The target was 7,8-dihydroneopterin aldolase from Persicobacteraceae, and the sequence modelled may be one domain of it.

Target sequence: MGKICLEGLEFFAYHGYFEEERKIGNKYGVDIVVDTDFDYGAKHDDLDGTVNYMVLYDIIKEEMSMPSKLLENVGKRIIERVFSRFATAKNVCLSIAKFNPPIGGICSRAKIVIDEERPKPEERTKNDRKPEKAVNEHYGLPDLPEEKDIKVPEEAKSSGYSMLEELCE

Starting binder, a 67-residue minibinder: GREIYIYIFDLDGDAPTFYNIKRNHFDFVKPEELLSNPDYQIVSLRRFKDEKGRNKALVTIIKDYPQ

Folding the sequences together gives this model.
Amino acid sequence: MGKICLEGLEFFAYHGYFEEERKIGNKYGVDIVVDTDFDYGAKHDDLDGTVNYMVLYDIIKEEMSMPSKLLENVGKRIIERVFSRFATAKNVCLSIAKFNPPIGGICSRAKIVIDEERPKPEERTKNDRKPEKAVNEHYGLPDLPEEKDIKVPEEAKSSGYSMLEELCE
Amino acid sequence: GREIYIYIFDLDGDAPTFYNIKRNHFDFVKPEELLSNPDYQIVSLRRFKDEKGRNKALVTIIKDYPQ
């Protein structure tokens, strides 16, 4: 039993629960570890006997390019394709991190981690139930200018190629 | 040092427009170019409507630079 790993993958992608997140985009980091029996490939120097990490990369790149509201949804799509493509894959541990998430404070990364064993056929629909909605909705942002306090500069209204020469402190 | 930038992004428009509400440094950059740069850190993102009902986002970013 061995592991095939891709570490430190980076993508610019357009995931996010809020529309403004999906329009602005953000940088994402991805790490993946696939538990697999590659003994045949290792013994015979045969790429077909192991997990081809170039194919693994392509799966991740493709799924990361399709926006989702939840990183968990992207992660489940990746893992499903990995199991579908690589019959020898027994376990996948996947992390997806949003860099500098816009949560109202300095935060380097918001990360999800999915550690999943290859599902048995009869178990795939067992937990497809919508949970009850969360009750706490008072998660506030820091004090920021309100809409009524925000002015659009004259330069922005005129096509936006005008430049201000002074930097923010 | 550290600078705080407050930008406006047009959610209904075709191109990003970044305007500093508190400071005068003004850039027209794609969000990908700005947010891929490790010197810039997004802090918050807040949706609002302007006077004409257009959908905008208020983007708060910090920039670290030498000295």

Every structure here was computed, and every outcome is a predicted change in binding that nobody has measured.

## Mutant 1: L35Y

The first substitution was L35Y, in the binder's first helix, and it was predicted to destabilize the complex. L35 had packed against the target's F12 and I24, two nonpolar side chains. The model could not place the tyrosine reliably, so its new contacts can't be read. One plausible reason is that tyrosine's bulk and polar hydroxyl suited this greasy spot less well than leucine. The running best remained the starting design.

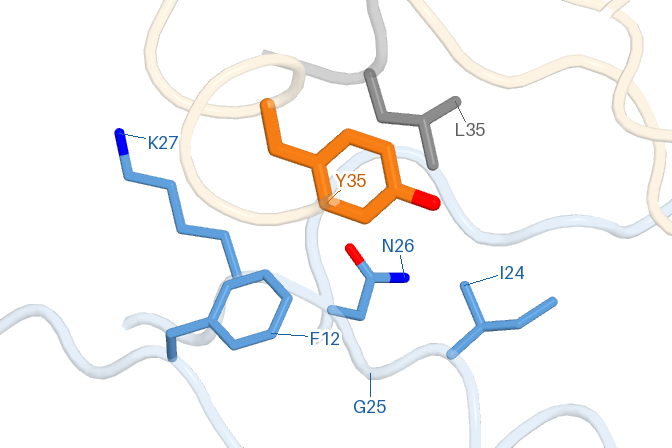
L35Y in close-up, with the old side chain in gray, the new one in orange and target residues in blue, among them F12 and I24. Only one of the repeated predictions is pictured each time, with dashes for its possible hydrogen bonds; the text counts only contacts that most of the models share.

## Mutant 2: Y5V

Y5V, on the binder's first strand, was predicted to destabilize the complex strongly. Y5 had packed against the target's C168, near the end of the target chain. Valine is much smaller and has no aromatic ring, so it probably covered less of that surface. Its position was not modelled with confidence, though, which leaves the explanation tentative. Y5 stayed in the running best.

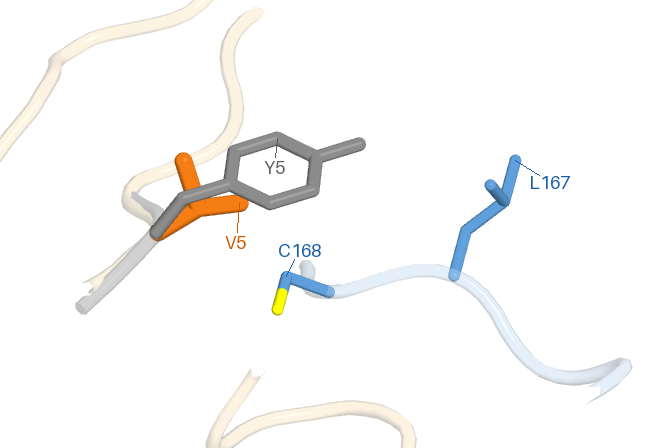
Y5V laid onto the earlier design's pose, with the target's L167 and C168.

## Mutant 3: F48W

On the fourth strand, F48W was predicted to leave the stability of the complex about unchanged. F48 had packed on the target's I150; W48 packed on E155 and A156 instead, and the whole binder shifted. Around it, Y7, F9 and L11 picked up new contacts with the target's I24, E20 and E19, while L11 lost its packing on K23 and V43 lost a backbone hydrogen bond with G104. Those gains and losses may roughly have cancelled. With no predicted benefit, the substitution was not kept.

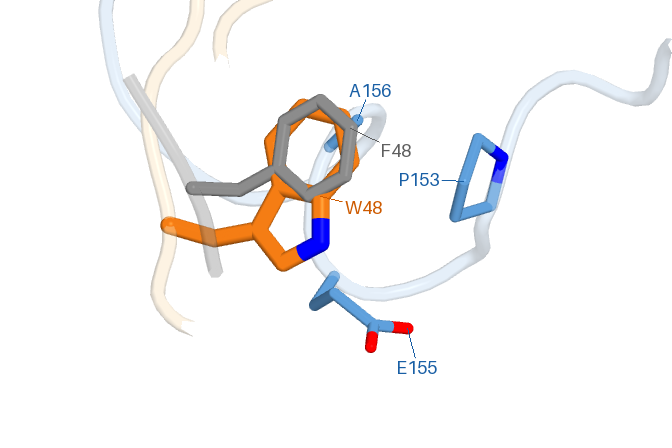
F48W, with the old binder laid onto the new pose, beside the target's P153, E155 and A156.

## Mutant 4: L11G/R47Q

This mutant joined L11G, in a loop, to R47Q, on the fourth strand, and the pair was predicted to destabilize the complex. L11 had packed on the target's E20 and K23, and its backbone had hydrogen-bonded to K23. R47 had formed salt bridges with the target's E19 and E20. Glycine has no side chain to pack, and glutamine has no charge to offer two glutamates, so either change could have hurt. Neither new residue was placed confidently, and the two were not tested apart. Both positions reverted.

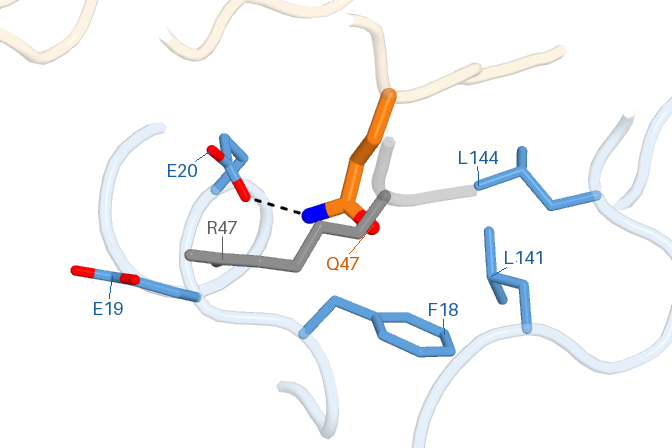
R47Q in close-up, with the target's E19 and E20 among the residues drawn.

## Mutant 5: F26L/S36P

F26L, in a loop, came together with S36P, in the first helix. The double mutant was predicted to destabilize the complex. F26 had no steady contact with the target, and S36 only grazed the target's F12 and K27, so lost contacts explain little here. Proline can't supply the backbone hydrogen bond that helices usually rely on, which may have mattered, but the blame can't be divided between the two. The running best still had F26 and S36.

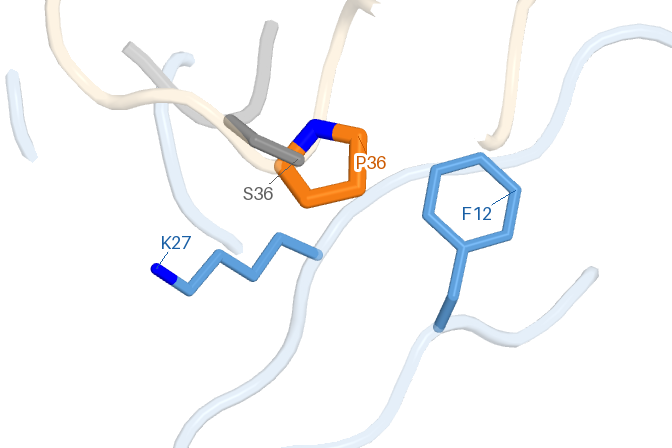
S36P in close-up, near the target's F12 and K27.

## Mutant 6: I42L

I42L, on the fourth strand, was predicted to stabilize the complex. Residue 42 packed on the target's P102 before and after, one nonpolar side chain replacing another of the same size. What changed lay elsewhere: the binder shifted, R47 formed a salt bridge with the target's E147, and L58 came to rest on P153. The extra charge pairing may have contributed. I42L was carried forward into a new running best.

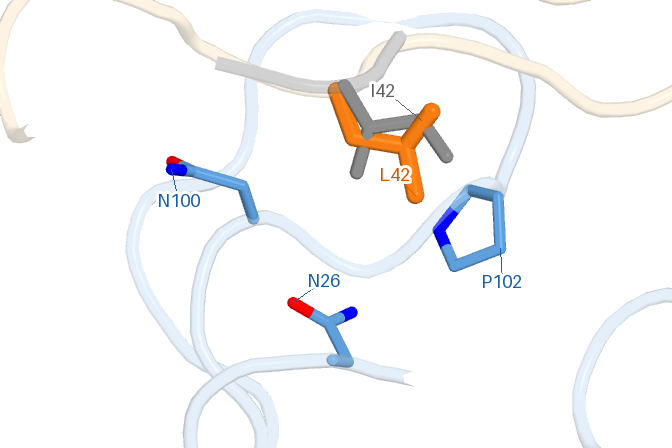
I42L, with the old binder laid onto the new pose, near the target's N26, N100 and P102.

## Mutant 7: V43I

One position along the same strand, V43I was also predicted to stabilize the complex. V43 had backbone hydrogen bonds with the target's I103 and G104 and packed on G104 and G105. I43 kept all of this and added packing on I106. Isoleucine is larger than valine by one carbon, and that extra nonpolar surface is the likeliest source of the gain, even though R47 lost its salt bridge with E147. V43I joined I42L in the running best.

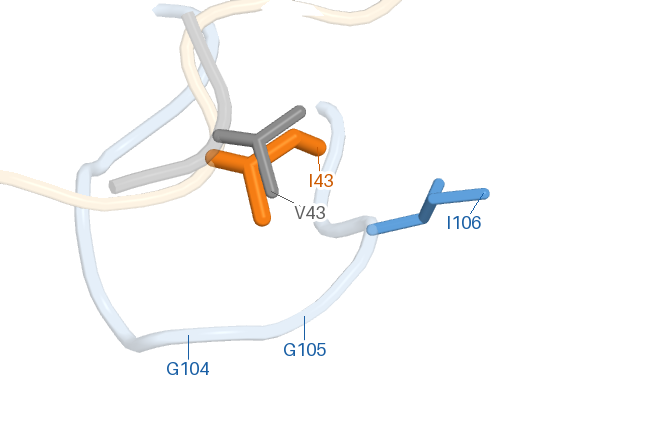
V43I in close-up, with the target's G104, G105 and I106.

## Mutant 8: H25P/E32P

Here two prolines went in at once, H25P in a loop and E32P in the first helix, and the pair was predicted to destabilize the complex strongly. Residue 25 had no steady target contact with either side chain. Residue 32 packed on the target's F12 both before and after. The binder shifted, gaining a backbone hydrogen bond from G13 to the target's K23 and losing L11's packing on that same lysine. These contacts don't account for so large a loss. Neither proline was kept.

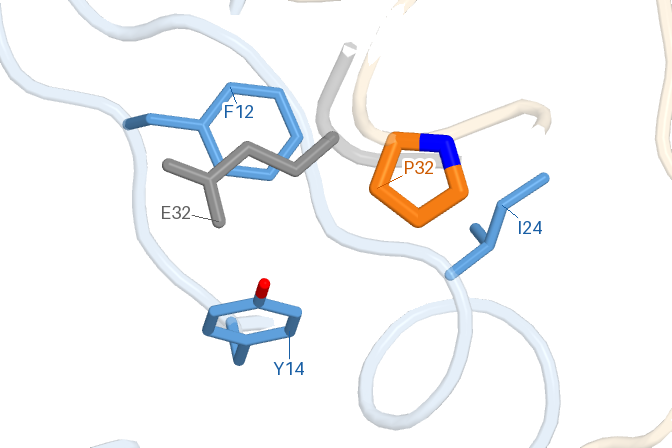
E32P in close-up, with the target's F12, Y14 and I24.

## Mutant 9: L35F/A57L

L35F, in the first helix, was paired with A57L, on the fifth strand. Together they were predicted to destabilize the complex strongly, despite making more contacts at both positions. F35 packed on the target's F12, I24 and G25, where L35 had packed on F12 alone; L57 packed on E20 and I24, which A57 had only brushed. Meanwhile I6, F18 and L45 each lost a contact. Possibly the added bulk disturbed the surrounding fit, but the mutant doesn't say which substitution was responsible. The running best kept L35 and A57.

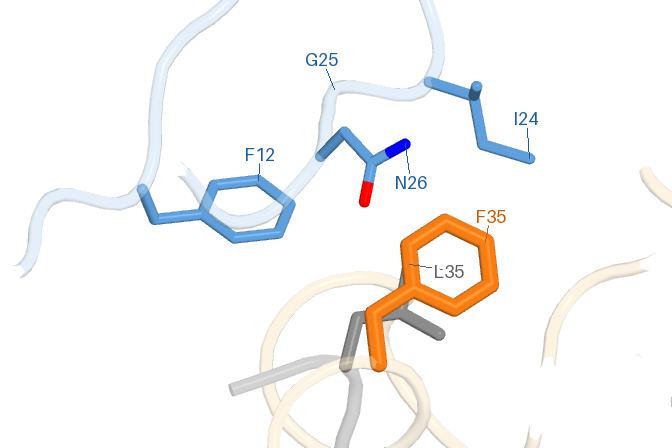
L35F in close-up, with the target's F12, I24, G25 and N26.

## Mutant 10: D64Y

D64Y, on the fifth strand, was predicted to destabilize the complex strongly. D64 had no steady contact with the target, and the tyrosine could not be placed with confidence. The interface offers no explanation. D64 was retained.

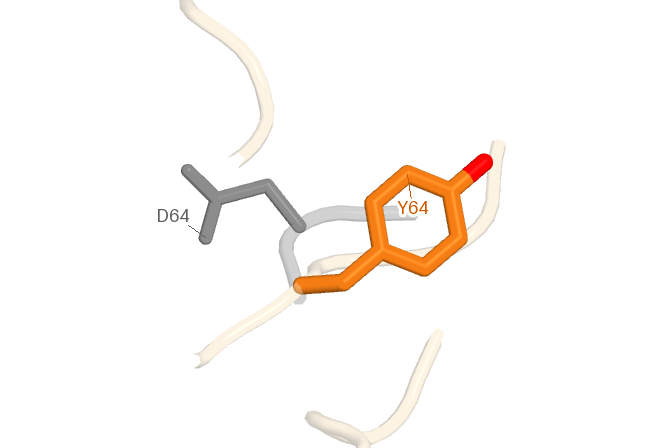
D64Y laid onto the earlier design's pose, with no target residue close enough to be drawn.

## Mutant 11: E32P

E32P was now made alone, and it was predicted to destabilize the complex, though less severely than when H25P accompanied it. Both the glutamate and the proline packed on the target's F12. G13 gained its backbone hydrogen bond to K23, and L35 regained packing on I24. The visible contacts therefore looked no poorer, and the loss went unexplained. The running best kept E32.

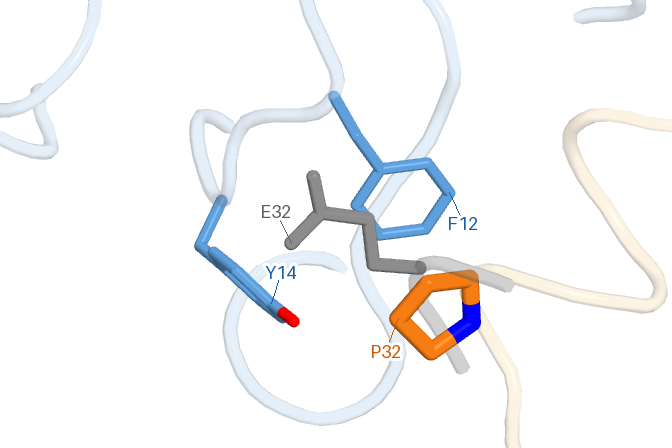
E32P in close-up, with the target's F12 and Y14.

## Mutant 12: E32P/A57V

E32P returned, this time with A57V on the fifth strand, and the pair was predicted to stabilize the complex. P32 again packed on the target's F12. V57 packed on E20, where A57 had barely reached. The binder shifted as well: F9 and L11 gained contacts with E20 and E19, while R47 gave up its salt bridge with E19. Since E32P alone had gone the other way, adding V57 made the difference in its company, perhaps through modest extra nonpolar surface. A57V was never tried alone. Both substitutions entered the running best.

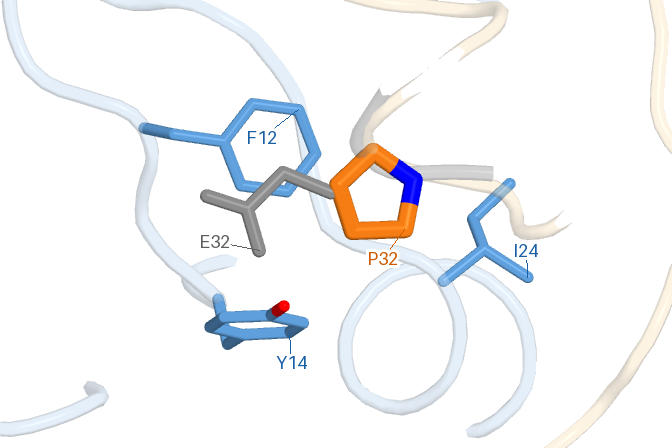
E32P as modelled in this double mutant, with the target's F12, Y14 and I24.

## Mutant 13: I6L/D64Y

I6L, on the first strand, was combined with D64Y, on the fifth. This mutant was predicted to stabilize the complex. Neither position had a steady target contact before or after. The binder did shift, and the side chain of Q41 gained a hydrogen bond to the backbone of the target's C107, which may be part of the reason. D64Y alone had been predicted to do harm, but in an earlier running best, so the credit can't be assigned. Both substitutions were carried forward.

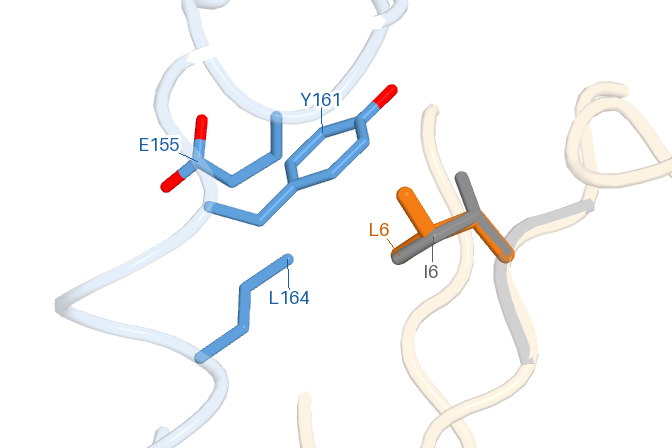
I6L, with the old binder laid onto the new pose, near the target's E155, Y161 and L164.

## Mutant 14: F9L/R46H

F9L, on the first strand, and R46H, on the fourth, were predicted to destabilize the complex together. F9 had packed on the target's E20 and I24; L9 kept only I24. H46 gained packing on I150, where R46 had made no steady contact. Leucine's smaller, non-aromatic side chain may have covered too little, though R46H could also have contributed. F9 and R46 were restored.

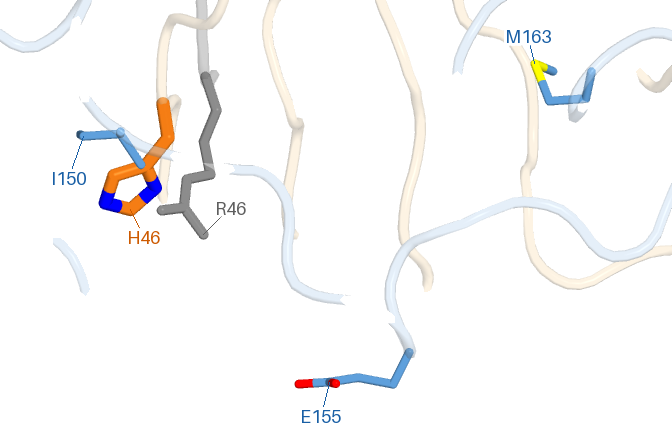
R46H in close-up, with the target's I150, E155 and M163.

## Mutant 15: L35P

L35P, in the first helix, was predicted to destabilize the complex strongly. P35 still packed on the target's F12 and I24 and added N26, but F9 lost its contacts with E20 and I24, and P31 lost I24. A proline here probably disturbed the helix, because it can't make the usual helical backbone hydrogen bond. L35 stayed.

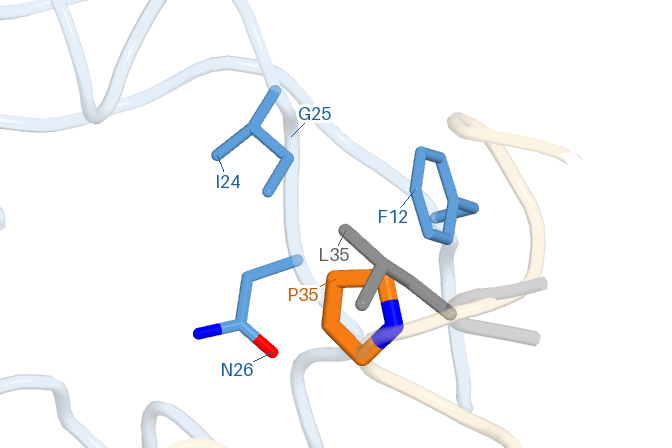
L35P in close-up, with the target's F12, I24, G25 and N26.

## Mutant 16: L11F/K49P

L11F, in the loop, and K49P, on the fourth strand, were predicted to destabilize the complex strongly as a pair. L11 had packed on the target's E19 and E20 and held a backbone hydrogen bond to K23. K49 had packed on D149, which carries the opposite charge; proline is uncharged, so that attraction was probably lost. Neither replacement was confidently placed, and their shares can't be separated. The running best did not change.

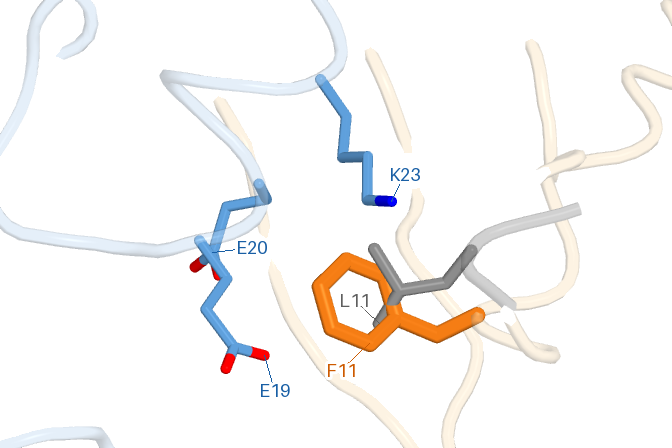
L11F in close-up, with the target's E19, E20 and K23.

## Mutant 17: D12S

D12S, in the same loop, was predicted to leave the complex about as stable as before. Both D12 and S12 only brushed the target's K23, even though the binder shifted. The aspartate's negative charge, then, probably contributed little at such slight contact. D12 was kept.

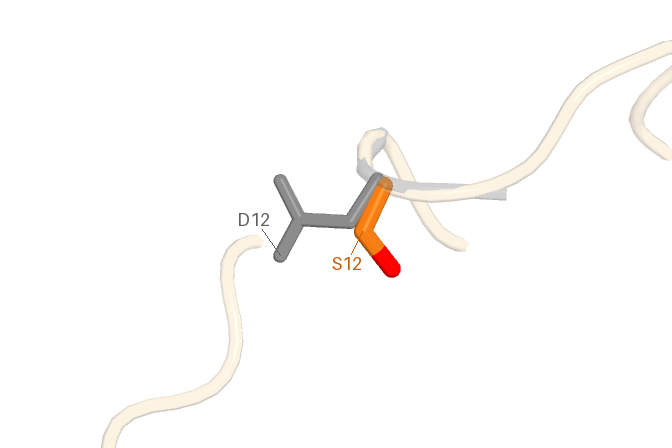
D12S, with the old binder laid onto the new pose and no target residue close enough to be drawn.

## Mutant 18: L35P/K49L

L35P came back alongside K49L, and the two were predicted to destabilize the complex strongly. P35 packed on the target's F12, G25 and N26 but no longer on I24. L49 lost D149 and only grazed L144. F9 and R47 lost packing on E20, and Q41 lost its hydrogen bond to C107. L35P alone had already been strongly unfavorable, so K49L's own effect stayed unknown. Neither was carried forward.

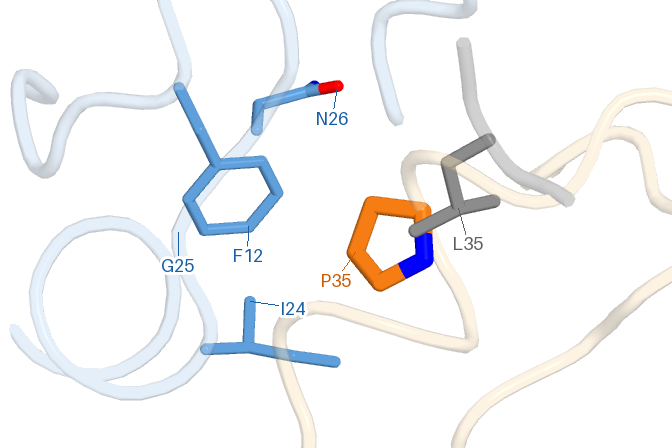
L35P in this double mutant, with the target's F12, I24, G25 and N26.

## The final design

The overall best was therefore mutant 13, carrying I6L, E32P, I42L, V43I, A57V and D64Y. It was predicted to stabilize the complex strongly relative to the start, with a confidently modelled interface.

Final binder: GREIYLYIFDLDGDAPTFYNIKRNHFDFVKPPELLSNPDYQLISLRRFKDEKGRNKVLVTIIKYYPQ

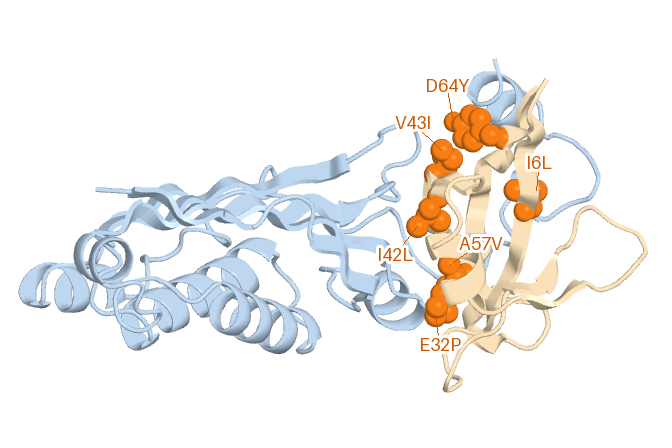
The whole final complex, with the target in pale blue, the binder in pale orange and the side chains that differ from the start as orange spheres.

## What this target wants from a binder

The predictions favor leucine at position 35, against the target's F12 and I24. Tyrosine and proline were each unfavorable there alone, and phenylalanine was unfavorable alongside A57L, even with more contacts.

On the fourth strand, they favor leucine at 42 against P102 and isoleucine at 43, where backbone hydrogen bonds to I103 and G104 sit beside packing on G104, G105 and I106. The side chain of Q41 can also reach the backbone of C107. Position 48 accepted either phenylalanine or tryptophan.

The target's E19 and E20 make a positive charge at 47 sensible, and D149 does the same for 49, though losing either charge was tested only in pairs. Leucine at 11 and phenylalanine at 9 also look worth keeping, with the same caution. Tyrosine at 5 has firmer support, since valine alone was strongly unfavorable.

Valine at 57 was favorable with P32, whereas leucine there failed beside L35F. P32 itself was unfavorable without V57, and Y64 was favorable only with L6, in a later background. These substitutions are best treated as combinations.

What the predictions advise against is proline at 35, shrinking Y5, and counting contacts as proof of a better fit.